# Editing a minibinder against a Rhodococcus DUF3263 protein

The surface in question belongs to a DUF3263 domain-containing protein from Rhodococcus. It runs from one helix through a short loop into the next helix, with the start of the chain nearby, and it mixes nonpolar side chains with charged ones. Our binder is a minibinder of 69 residues.

The target: MTQDEVAMFTFALRWAPYGGGDEHILPEFGLLPAVFYRRLQAILMARALDGVEFATRRGLLELCAVKTSGSSSSASSAGRREVTQSV

The starting design: EDLVRRLSGEDRRALDEIARANGFESAAALERYVRRQGYSLRRIARAYLRANPGSMSPRQRRALERILA

Predicted structure:
Amino acid sequence: MTQDEVAMFTFALRWAPYGGGDEHILPEFGLLPAVFYRRLQAILMARALDGVEFATRRGLLELCAVKTSGSSSSASSAGRREVTQSV
Amino acid sequence: EDLVRRLSGEDRRALDEIARANGFESAAALERYVRRQGYSLRRIARAYLRANPGSMSPRQRRALERILA
């Protein structure tokens, strides 16, 4: 992981027990909360993170999903379009 | 005041890339949003430079540094 990825991960761990540190993200990282959590989610999903417990990773992914998709996560509930077509 | 208007076209274009990565149409829109949140663009640029050293291109870094100057 890069230094900036580590910093994002560490911040998210610090604030996750409080529902996230959204108001601190802009002054700490220069990012909007949605962008921060979307990048963190991509990092957590795309990489094996050395030294990160599985439950911790899963908890952070859940937090990211809440912060990035609270209103737009239709794919998780409406995935039936996948259709299958094969049928 | 609008710091983005004082930048060269190259630096402004680099900031537009950063702004669009954050969901804004332009760097000027990002600057207005940041000011509404109670911050200056300089403060946010400093935070971005410190927290994201590996996530920006040389052009983007230079544009942020010029905002801090």

However plausible they look, all the structures and binding effects here are computed predictions, not measurements. Each step edits the best design so far, called the working design, and is judged against it.

## L30F and S55K

The starting design has no reliable placement on the target, so we cannot say what its Leu30, in helix 3, or its Ser55, in a loop, touches. What happens when they become phenylalanine and lysine?

The pair is expected to help, and both edits are kept. Lys55 lies against target Arg39, while Phe30 only grazes target Gly30. Lysine and arginine are both positive, so any gain there probably comes from the longer side chain's reach, though either edit could be responsible.

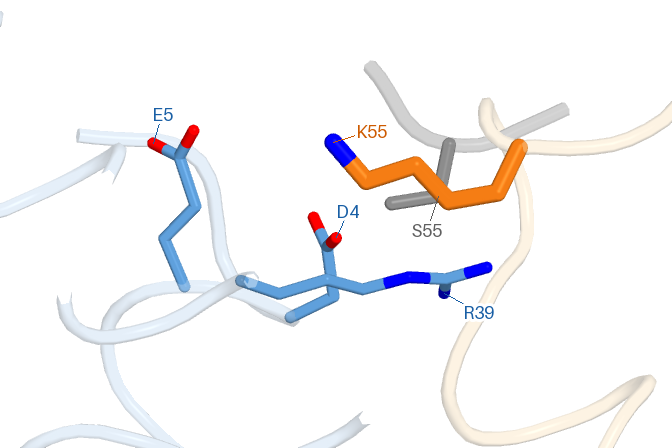
S55K beside target Asp4, Glu5 and Arg39, with the old side chain gray, the new one orange and target residues blue. Each close-up shows one of several predicted models, with close polar atoms joined by dashes; the discussion ignores those that don't recur across predictions.

## Y33F, R36V and Y39L

Binder Tyr33 rests on target Leu32, Tyr39 covers target Leu26 and Pro27, and Arg36 has no lasting contact. How does the design fare with more hydrophobic residues at all three?

This is expected to hurt badly: the binder no longer settles in a definite place, and the edits are dropped. Leucine may be a poor substitute for the broad ring of Tyr39, but three simultaneous edits leave the cause open.

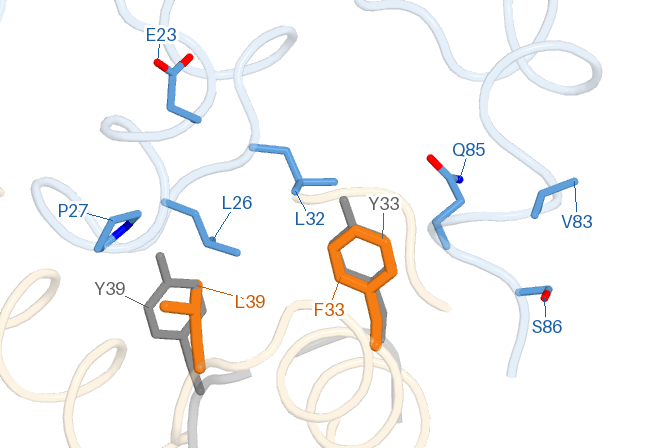
Y33F and Y39L, with target residues including Leu26, Pro27 and Leu32.

## I44H and A47Y

In the binder's helix 4, Ile44 presses against target Leu26 and Gly30, and Ala47 skims the target from Leu26 to Gly30. What would a ring at each position do?

The rings are expected to hurt severely, so the working design stands. No dependable complex emerges. Histidine brings polarity to a nonpolar contact, and tyrosine may need more room than alanine leaves.

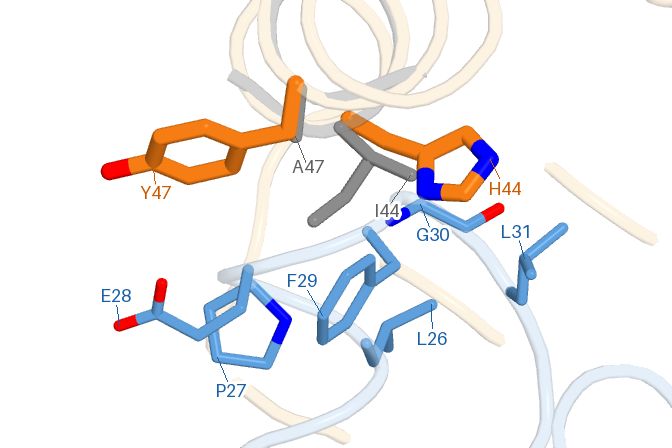
A47Y and I44H laid onto the earlier design's pose, along target Leu26 to Leu31.

## I44D and Y48W

One helical turn from binder Ile44, with its contacts to target Leu26 and Gly30, Tyr48 lies on target Gly30 and Leu31. What if the first becomes acidic and the second grows?

Together they are expected to hurt greatly and are discarded. The binder's placement becomes uncertain. Burying a carboxylate against leucine is generally costly, which makes aspartate a likely culprit, though tryptophan may also fit poorly.

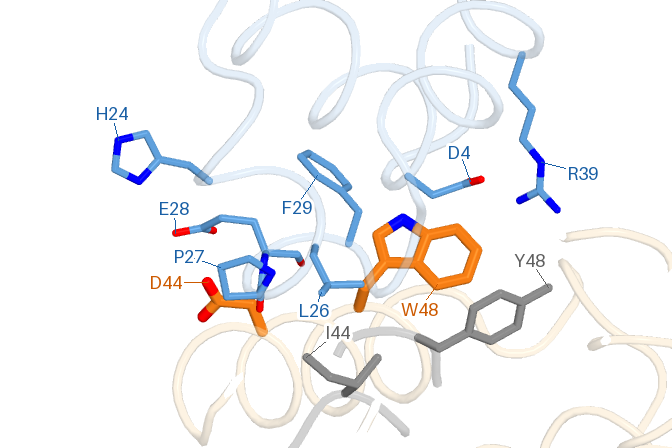
Y48W and I44D superimposed on the earlier design's pose, with target residues including Leu26, Pro27 and Phe29.

## F24H, R43K and A47Q

Binder Phe24 meets target Leu32, Arg43 brushes target Pro27, and Ala47 sits lightly over target Leu26 to Gly30. How do two more polar residues and a swap of positive side chains play out?

They are expected to hurt a great deal, and none is retained. With no trustworthy pose to inspect, we can only suspect that glutamine crowds the target or that histidine suits Leu32 poorly.

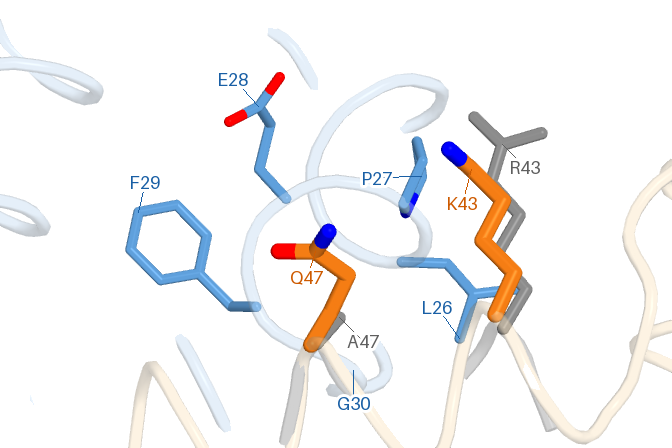
A47Q and R43K next to target Leu26 through Gly30.

## N22A

Asn22, in the binder's helix 2, hydrogen-bonds to the backbone of target Leu32 and touches both Leu32 and Val35. What follows from trimming it to alanine?

Trimming is expected to help, and Ala22 joins the working design. It nestles against target Leu31, and its own backbone hydrogen-bonds to that of Leu32. Elsewhere, binder Tyr33 and Val34 reach target Leu26, and Ile44 trades target Gly30 for Pro27. The small side chain probably lets the two backbones approach, reseating the wider interface.

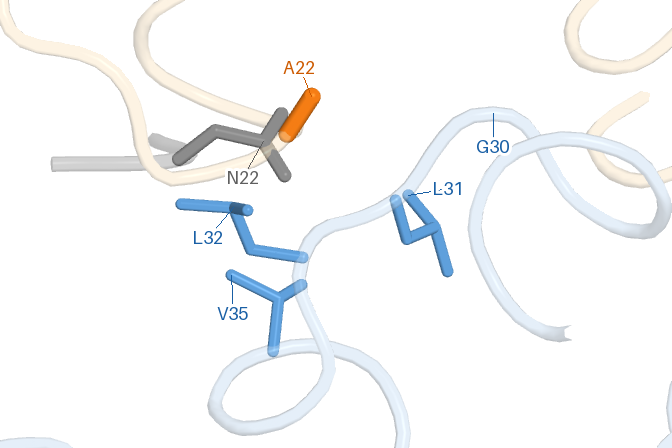
N22A among target Gly30, Leu31, Leu32 and Val35.

## Y39I, A47P and P53G

Binder Tyr39 covers target Leu26 and Pro27, Ala47 skims the same stretch, and Pro53 leans on target Asp4. What comes of replacing the aromatic ring, adding one proline and removing another?

The combination is expected to hurt heavily and is set aside. The model finds no convincing placement. Proline lacks the amide hydrogen a helix relies on, so it may disrupt helix 4, although the other edits could contribute.

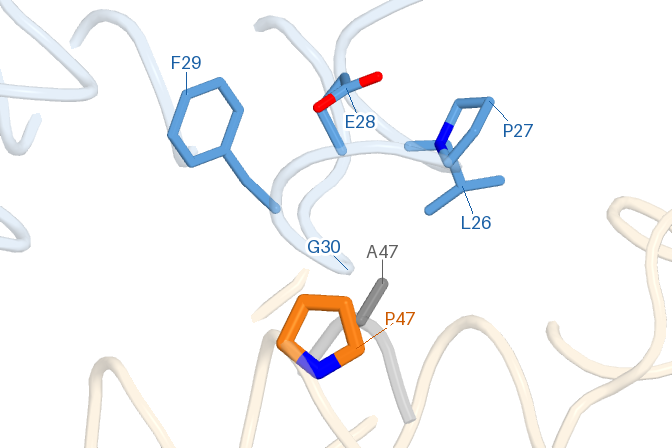
A47P facing target Leu26 through Gly30.

## A21Y, F24W and A51W

Binder Ala21 lightly contacts target Leu31, Val35 and Arg39, while Phe24 sits on target Leu32 and Ala51 on target Phe29. How does this surface receive three larger aromatics?

The added bulk is expected to hurt badly, leaving the working design unchanged. No clear binding arrangement survives, perhaps because side chains this large hold the two proteins apart.

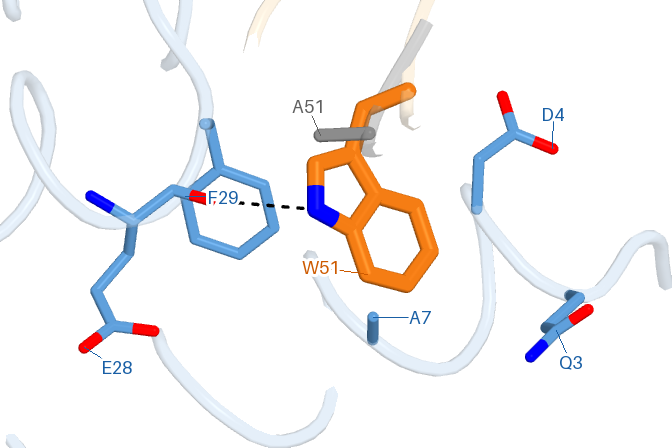
A51W with target Gln3, Asp4, Ala7, Glu28 and Phe29.

## Y39I and P53G

Binder Tyr39 still lies over target Leu26 and Pro27, and Pro53 against target Asp4. What do these two loop edits do when helix 4 is left alone?

They too are expected to hurt greatly and are not kept. Ile39 scarcely reaches target Pro27, and Gly53 makes no lasting contact. Binder Val34 and Gln37 also lose target Leu26, and Ile44 loses Pro27. The tyrosine ring may support this whole cluster, or the proline may usefully stiffen its loop.

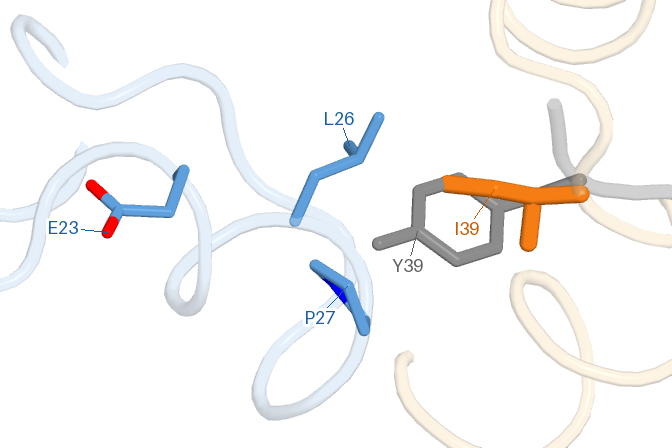
Y39I near target Glu23, Leu26 and Pro27.

## G23F, F24L and A47W

Binder Gly23 grazes target Leu32 and Val35, Phe24 rests on Leu32, and Ala47 just reaches target Leu26 to Gly30. What if the two small residues grow while the large one shrinks?

This set is expected to hurt severely and is dropped, with no reliable pose left. Every replacement of Ala47 has accompanied such a loss, which suggests tight space there, though none comes alone. We cannot judge F24L separately.

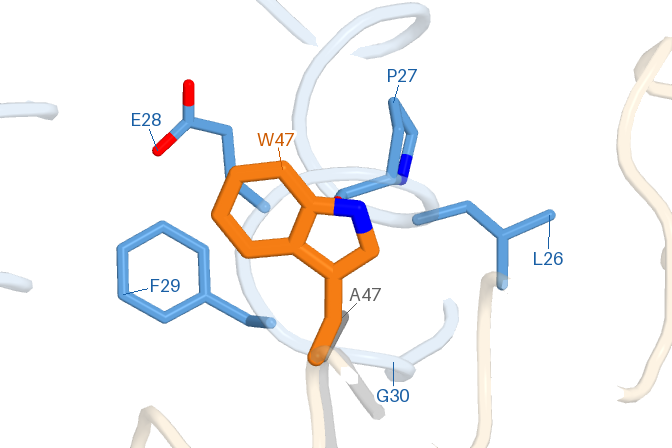
A47W placed on the earlier design's pose, beside target Leu26 through Gly30.

## S40T

Binder Ser40 lies in the loop before helix 4, without a steady partner on the target. Does an extra methyl group matter?

It is expected to make little difference, so serine stays. Threonine likewise makes no lasting contact, as we might expect of a conservative edit outside the interface.

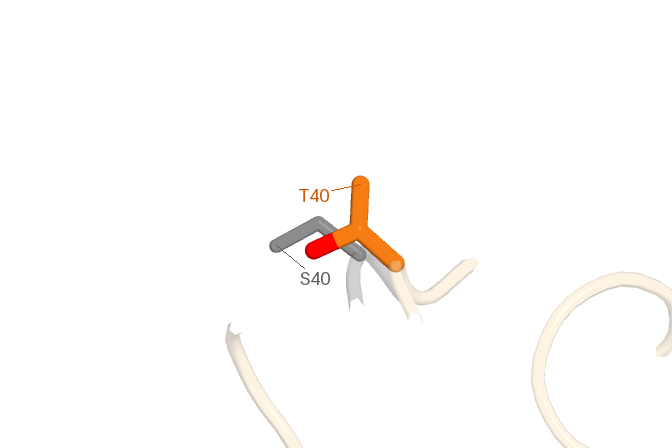
S40T, with no target residue close enough to draw.

## L41F and G54Y

Neither Leu41, in the binder's helix 4, nor Gly54, in the loop after it, consistently touches the target. What do aromatic rings do here?

These edits are expected to help, and both are carried forward. Tyr54 lies against target Thr2 and Asp4, while Phe41 stays out of contact; binder Val34 and Gln37 lose target Leu26. Extending the interface to the start of the target chain plausibly outweighs those losses, but Phe41 could contribute through the binder's fold.

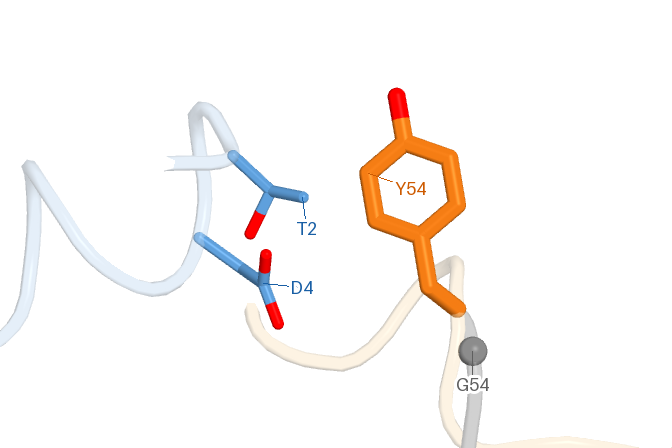
G54Y beside target Thr2 and Asp4.

## E1P

The binder's first residue, Glu1, has no stable contact with the target. Would proline there change anything?

It is expected to help and enters the working design. Pro1 also stays clear of the target, although binder Val34 regains target Leu26. The contacts do not explain how this edit acts.

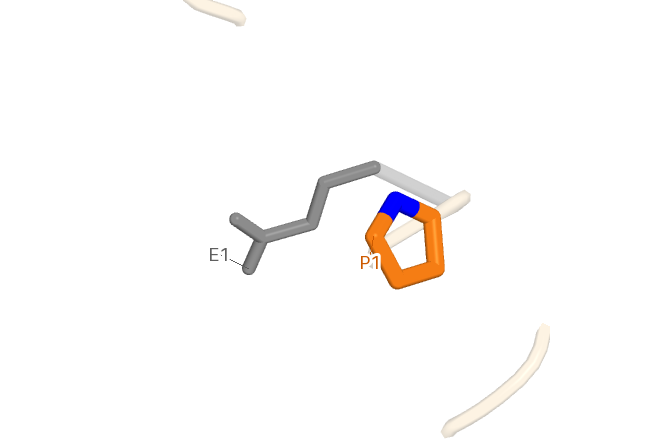
E1P, with no target residue within drawing range.

## F24Y and I44K

Binder Phe24 touches target Leu32, and Ile44 now sits on target Leu26 and Pro27. What is the effect of a hydroxyl on one and a positive charge at the other?

The pair is expected to hurt badly and is rejected. Again the binder has no definite placement. Histidine, aspartate and lysine at binder position 44 all accompany large losses, suggesting a need for a nonpolar side chain, though each comes with another edit.

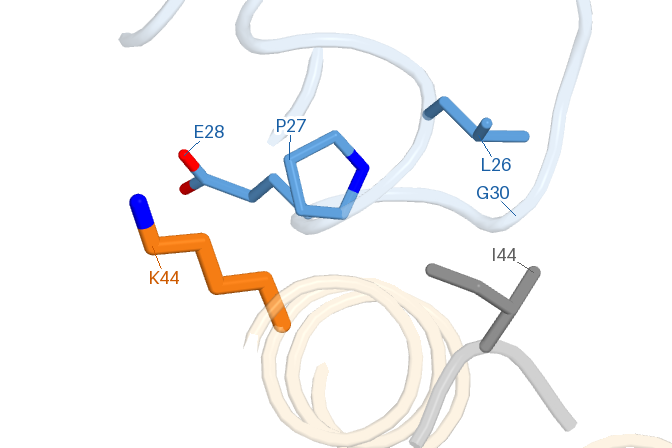
I44K overlaid on the earlier design's pose, with target Leu26, Pro27, Glu28 and Gly30.

## A21V, Y39R and Y48Q

Binder Ala21 brushes target Leu31, Val35 and Arg39. Binder Tyr39 covers target Leu26 and Pro27, and Tyr48 covers target Gly30 and Leu31. What happens when the alanine grows and both rings become flexible polar chains?

The exchange is expected to hurt greatly, so all three originals remain. Val21 keeps the same faint contacts. The new arginine hydrogen-bonds to the backbone of target Glu23, and the glutamine to that of Gly30, but they let go of Leu26 and Leu31 respectively. Although binder Pro53 gains target Leu31, Val34 and Ile44 lose packing and Asn52 loses its hydrogen bond to target Phe29. The new hydrogen bonds apparently cannot repay the lost nonpolar contact.

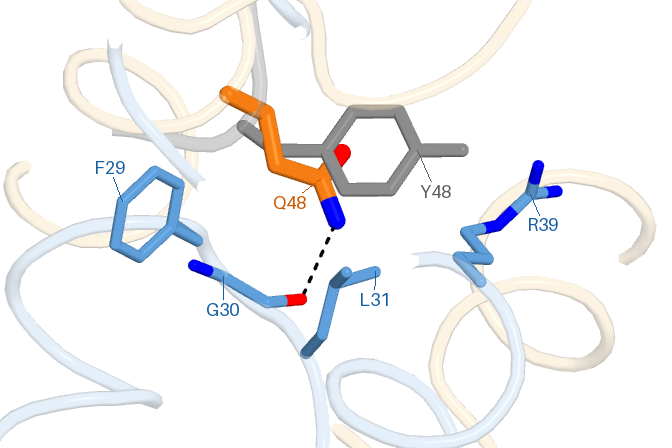
Y48Q among target Phe29, Gly30, Leu31 and Arg39.

## K55S

Binder Lys55 runs alongside target Arg39. What does restoring the original serine do?

Going back is expected to hurt, and lysine stays. Ser55 hardly reaches the arginine. This lone edit supports the idea that length is useful here, even between like charges.

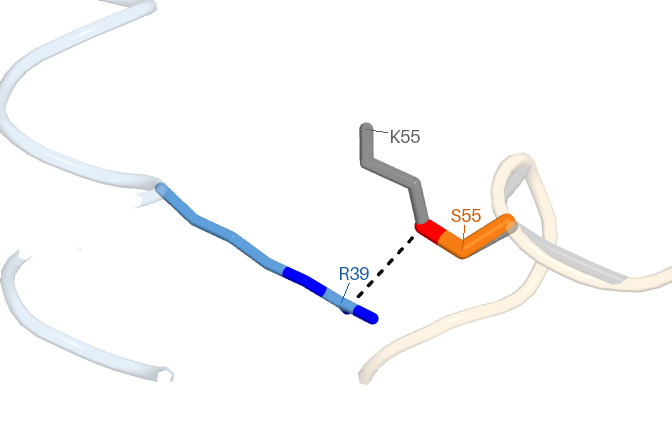
K55S near target Arg39, with the old binder laid onto the new pose.

## Y54I

Binder Tyr54 spans target Thr2 and Asp4. How does a branched aliphatic side chain compare?

Isoleucine is expected to hurt severely and is not adopted. It keeps target Thr2 but loses Asp4. Binder Lys55 gains a salt bridge to that aspartate, and the backbone of binder Ala21 gains a hydrogen bond to target Arg39, yet these do not compensate. Tyrosine's long, flat ring and polar tip probably suit this polar patch better.

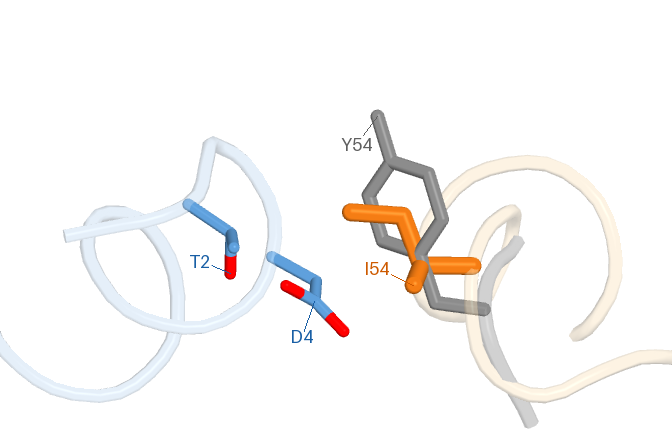
Y54I next to target Thr2 and Asp4.

## A22Q and F41L

Binder Ala22 touches target Leu31 and shares a backbone hydrogen bond with Leu32, while Phe41 has no steady target contact. What if the first lengthens and the second returns to leucine?

This is expected to hurt, and the working design holds. Gln22 hydrogen-bonds to the backbone of target Gly30 and Leu32 and contacts Leu31 and Val35, but the direct bond between backbones is gone. Binder Gln37 regains target Leu26, and Ile44 slips from target Pro27 back to Gly30. The resemblance to Asn22 suggests that a small residue seats the binder better, though losing Phe41 may also matter.

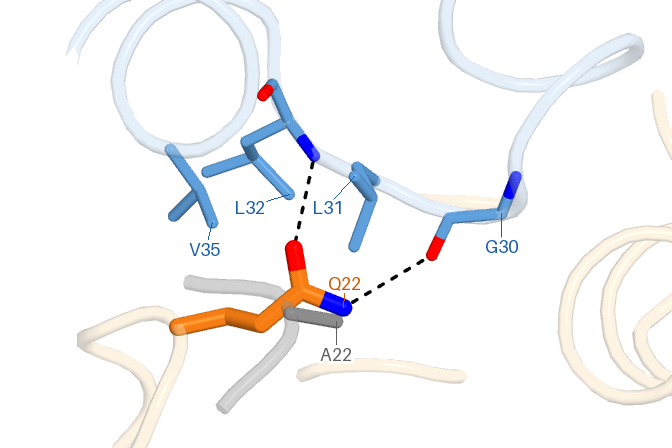
A22Q with target Gly30, Leu31, Leu32 and Val35.

## F24L, Y33H and A45L

Binder Phe24 and Tyr33 both touch target Leu32, and Tyr33 also reaches target Leu26. Ala45, in helix 4, has no lasting contact. What comes of shrinking the first two and enlarging the third?

The trio is expected to help, and all are kept. Leu24 and His33 both hold target Leu32; His33 no longer reaches Leu26, but binder Gln37 picks it up. Leu45 stays off the target and might steady the fold. No single edit can claim the gain, but the earlier loss involving F24L now looks more likely due to G23F or A47W.

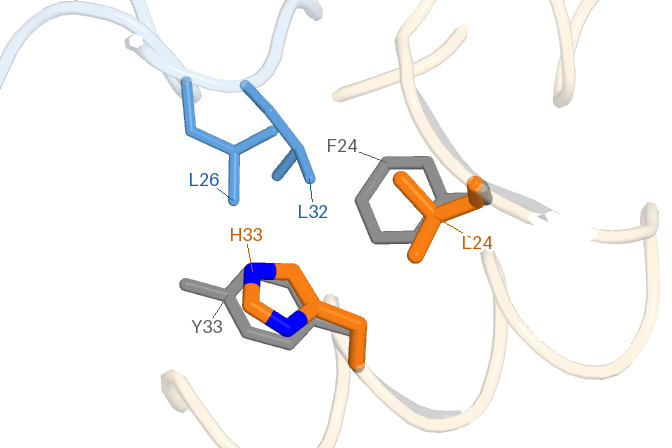
Y33H and F24L beside target Leu26 and Leu32.

## The resulting design

The best design overall carries E1P, N22A, F24L, L30F, Y33H, L41F, A45L, G54Y and S55K. It is predicted to be far better than the start, with a confidently modelled interface.

Its sequence: PDLVRRLSGEDRRALDEIARAAGLESAAAFERHVRRQGYSFRRILRAYLRANPYKMSPRQRRALERILA

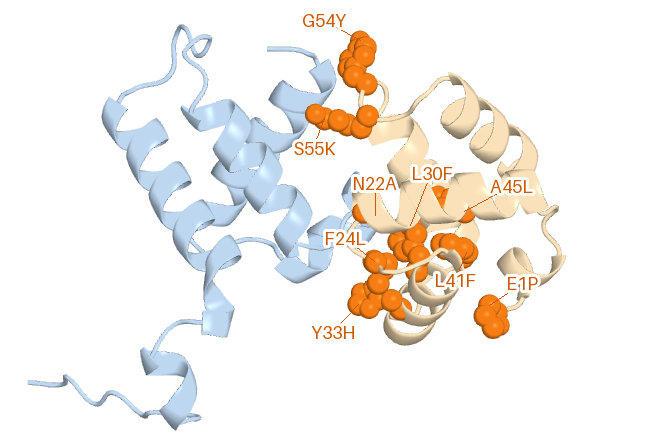
The whole final complex, with the target pale blue, the binder pale orange and side chains that differ from the start as orange spheres.

## What this target wants from a binder

The predictions favor close, largely nonpolar coverage of the target from Leu26 to Leu32. Binder Tyr39 and Ile44 cover target Leu26 and Pro27, assisted at Leu26 by Val34 and Gln37. Binder Tyr48 covers target Gly30 and Leu31, Ala51 meets target Phe29, and Leu24 and His33 share target Leu32. Alanine at binder position 22 is favored, apparently because it lets the backbones hydrogen-bond.

At the polar edge, the predictions favor tyrosine at binder position 54, against target Thr2 and Asp4, and a long lysine at 55, against target Arg39. Binder Pro53 adds contact with Asp4, while Asn52 hydrogen-bonds to target Arg39 and the backbone of Phe29.

They disfavor polar or charged residues at binder position 44, bulk or proline at 47, and replacing the tyrosines at 39 and 48, although these warnings all rest on combined edits. An added hydrogen bond or salt bridge is not expected to make up for lost packing on this surface.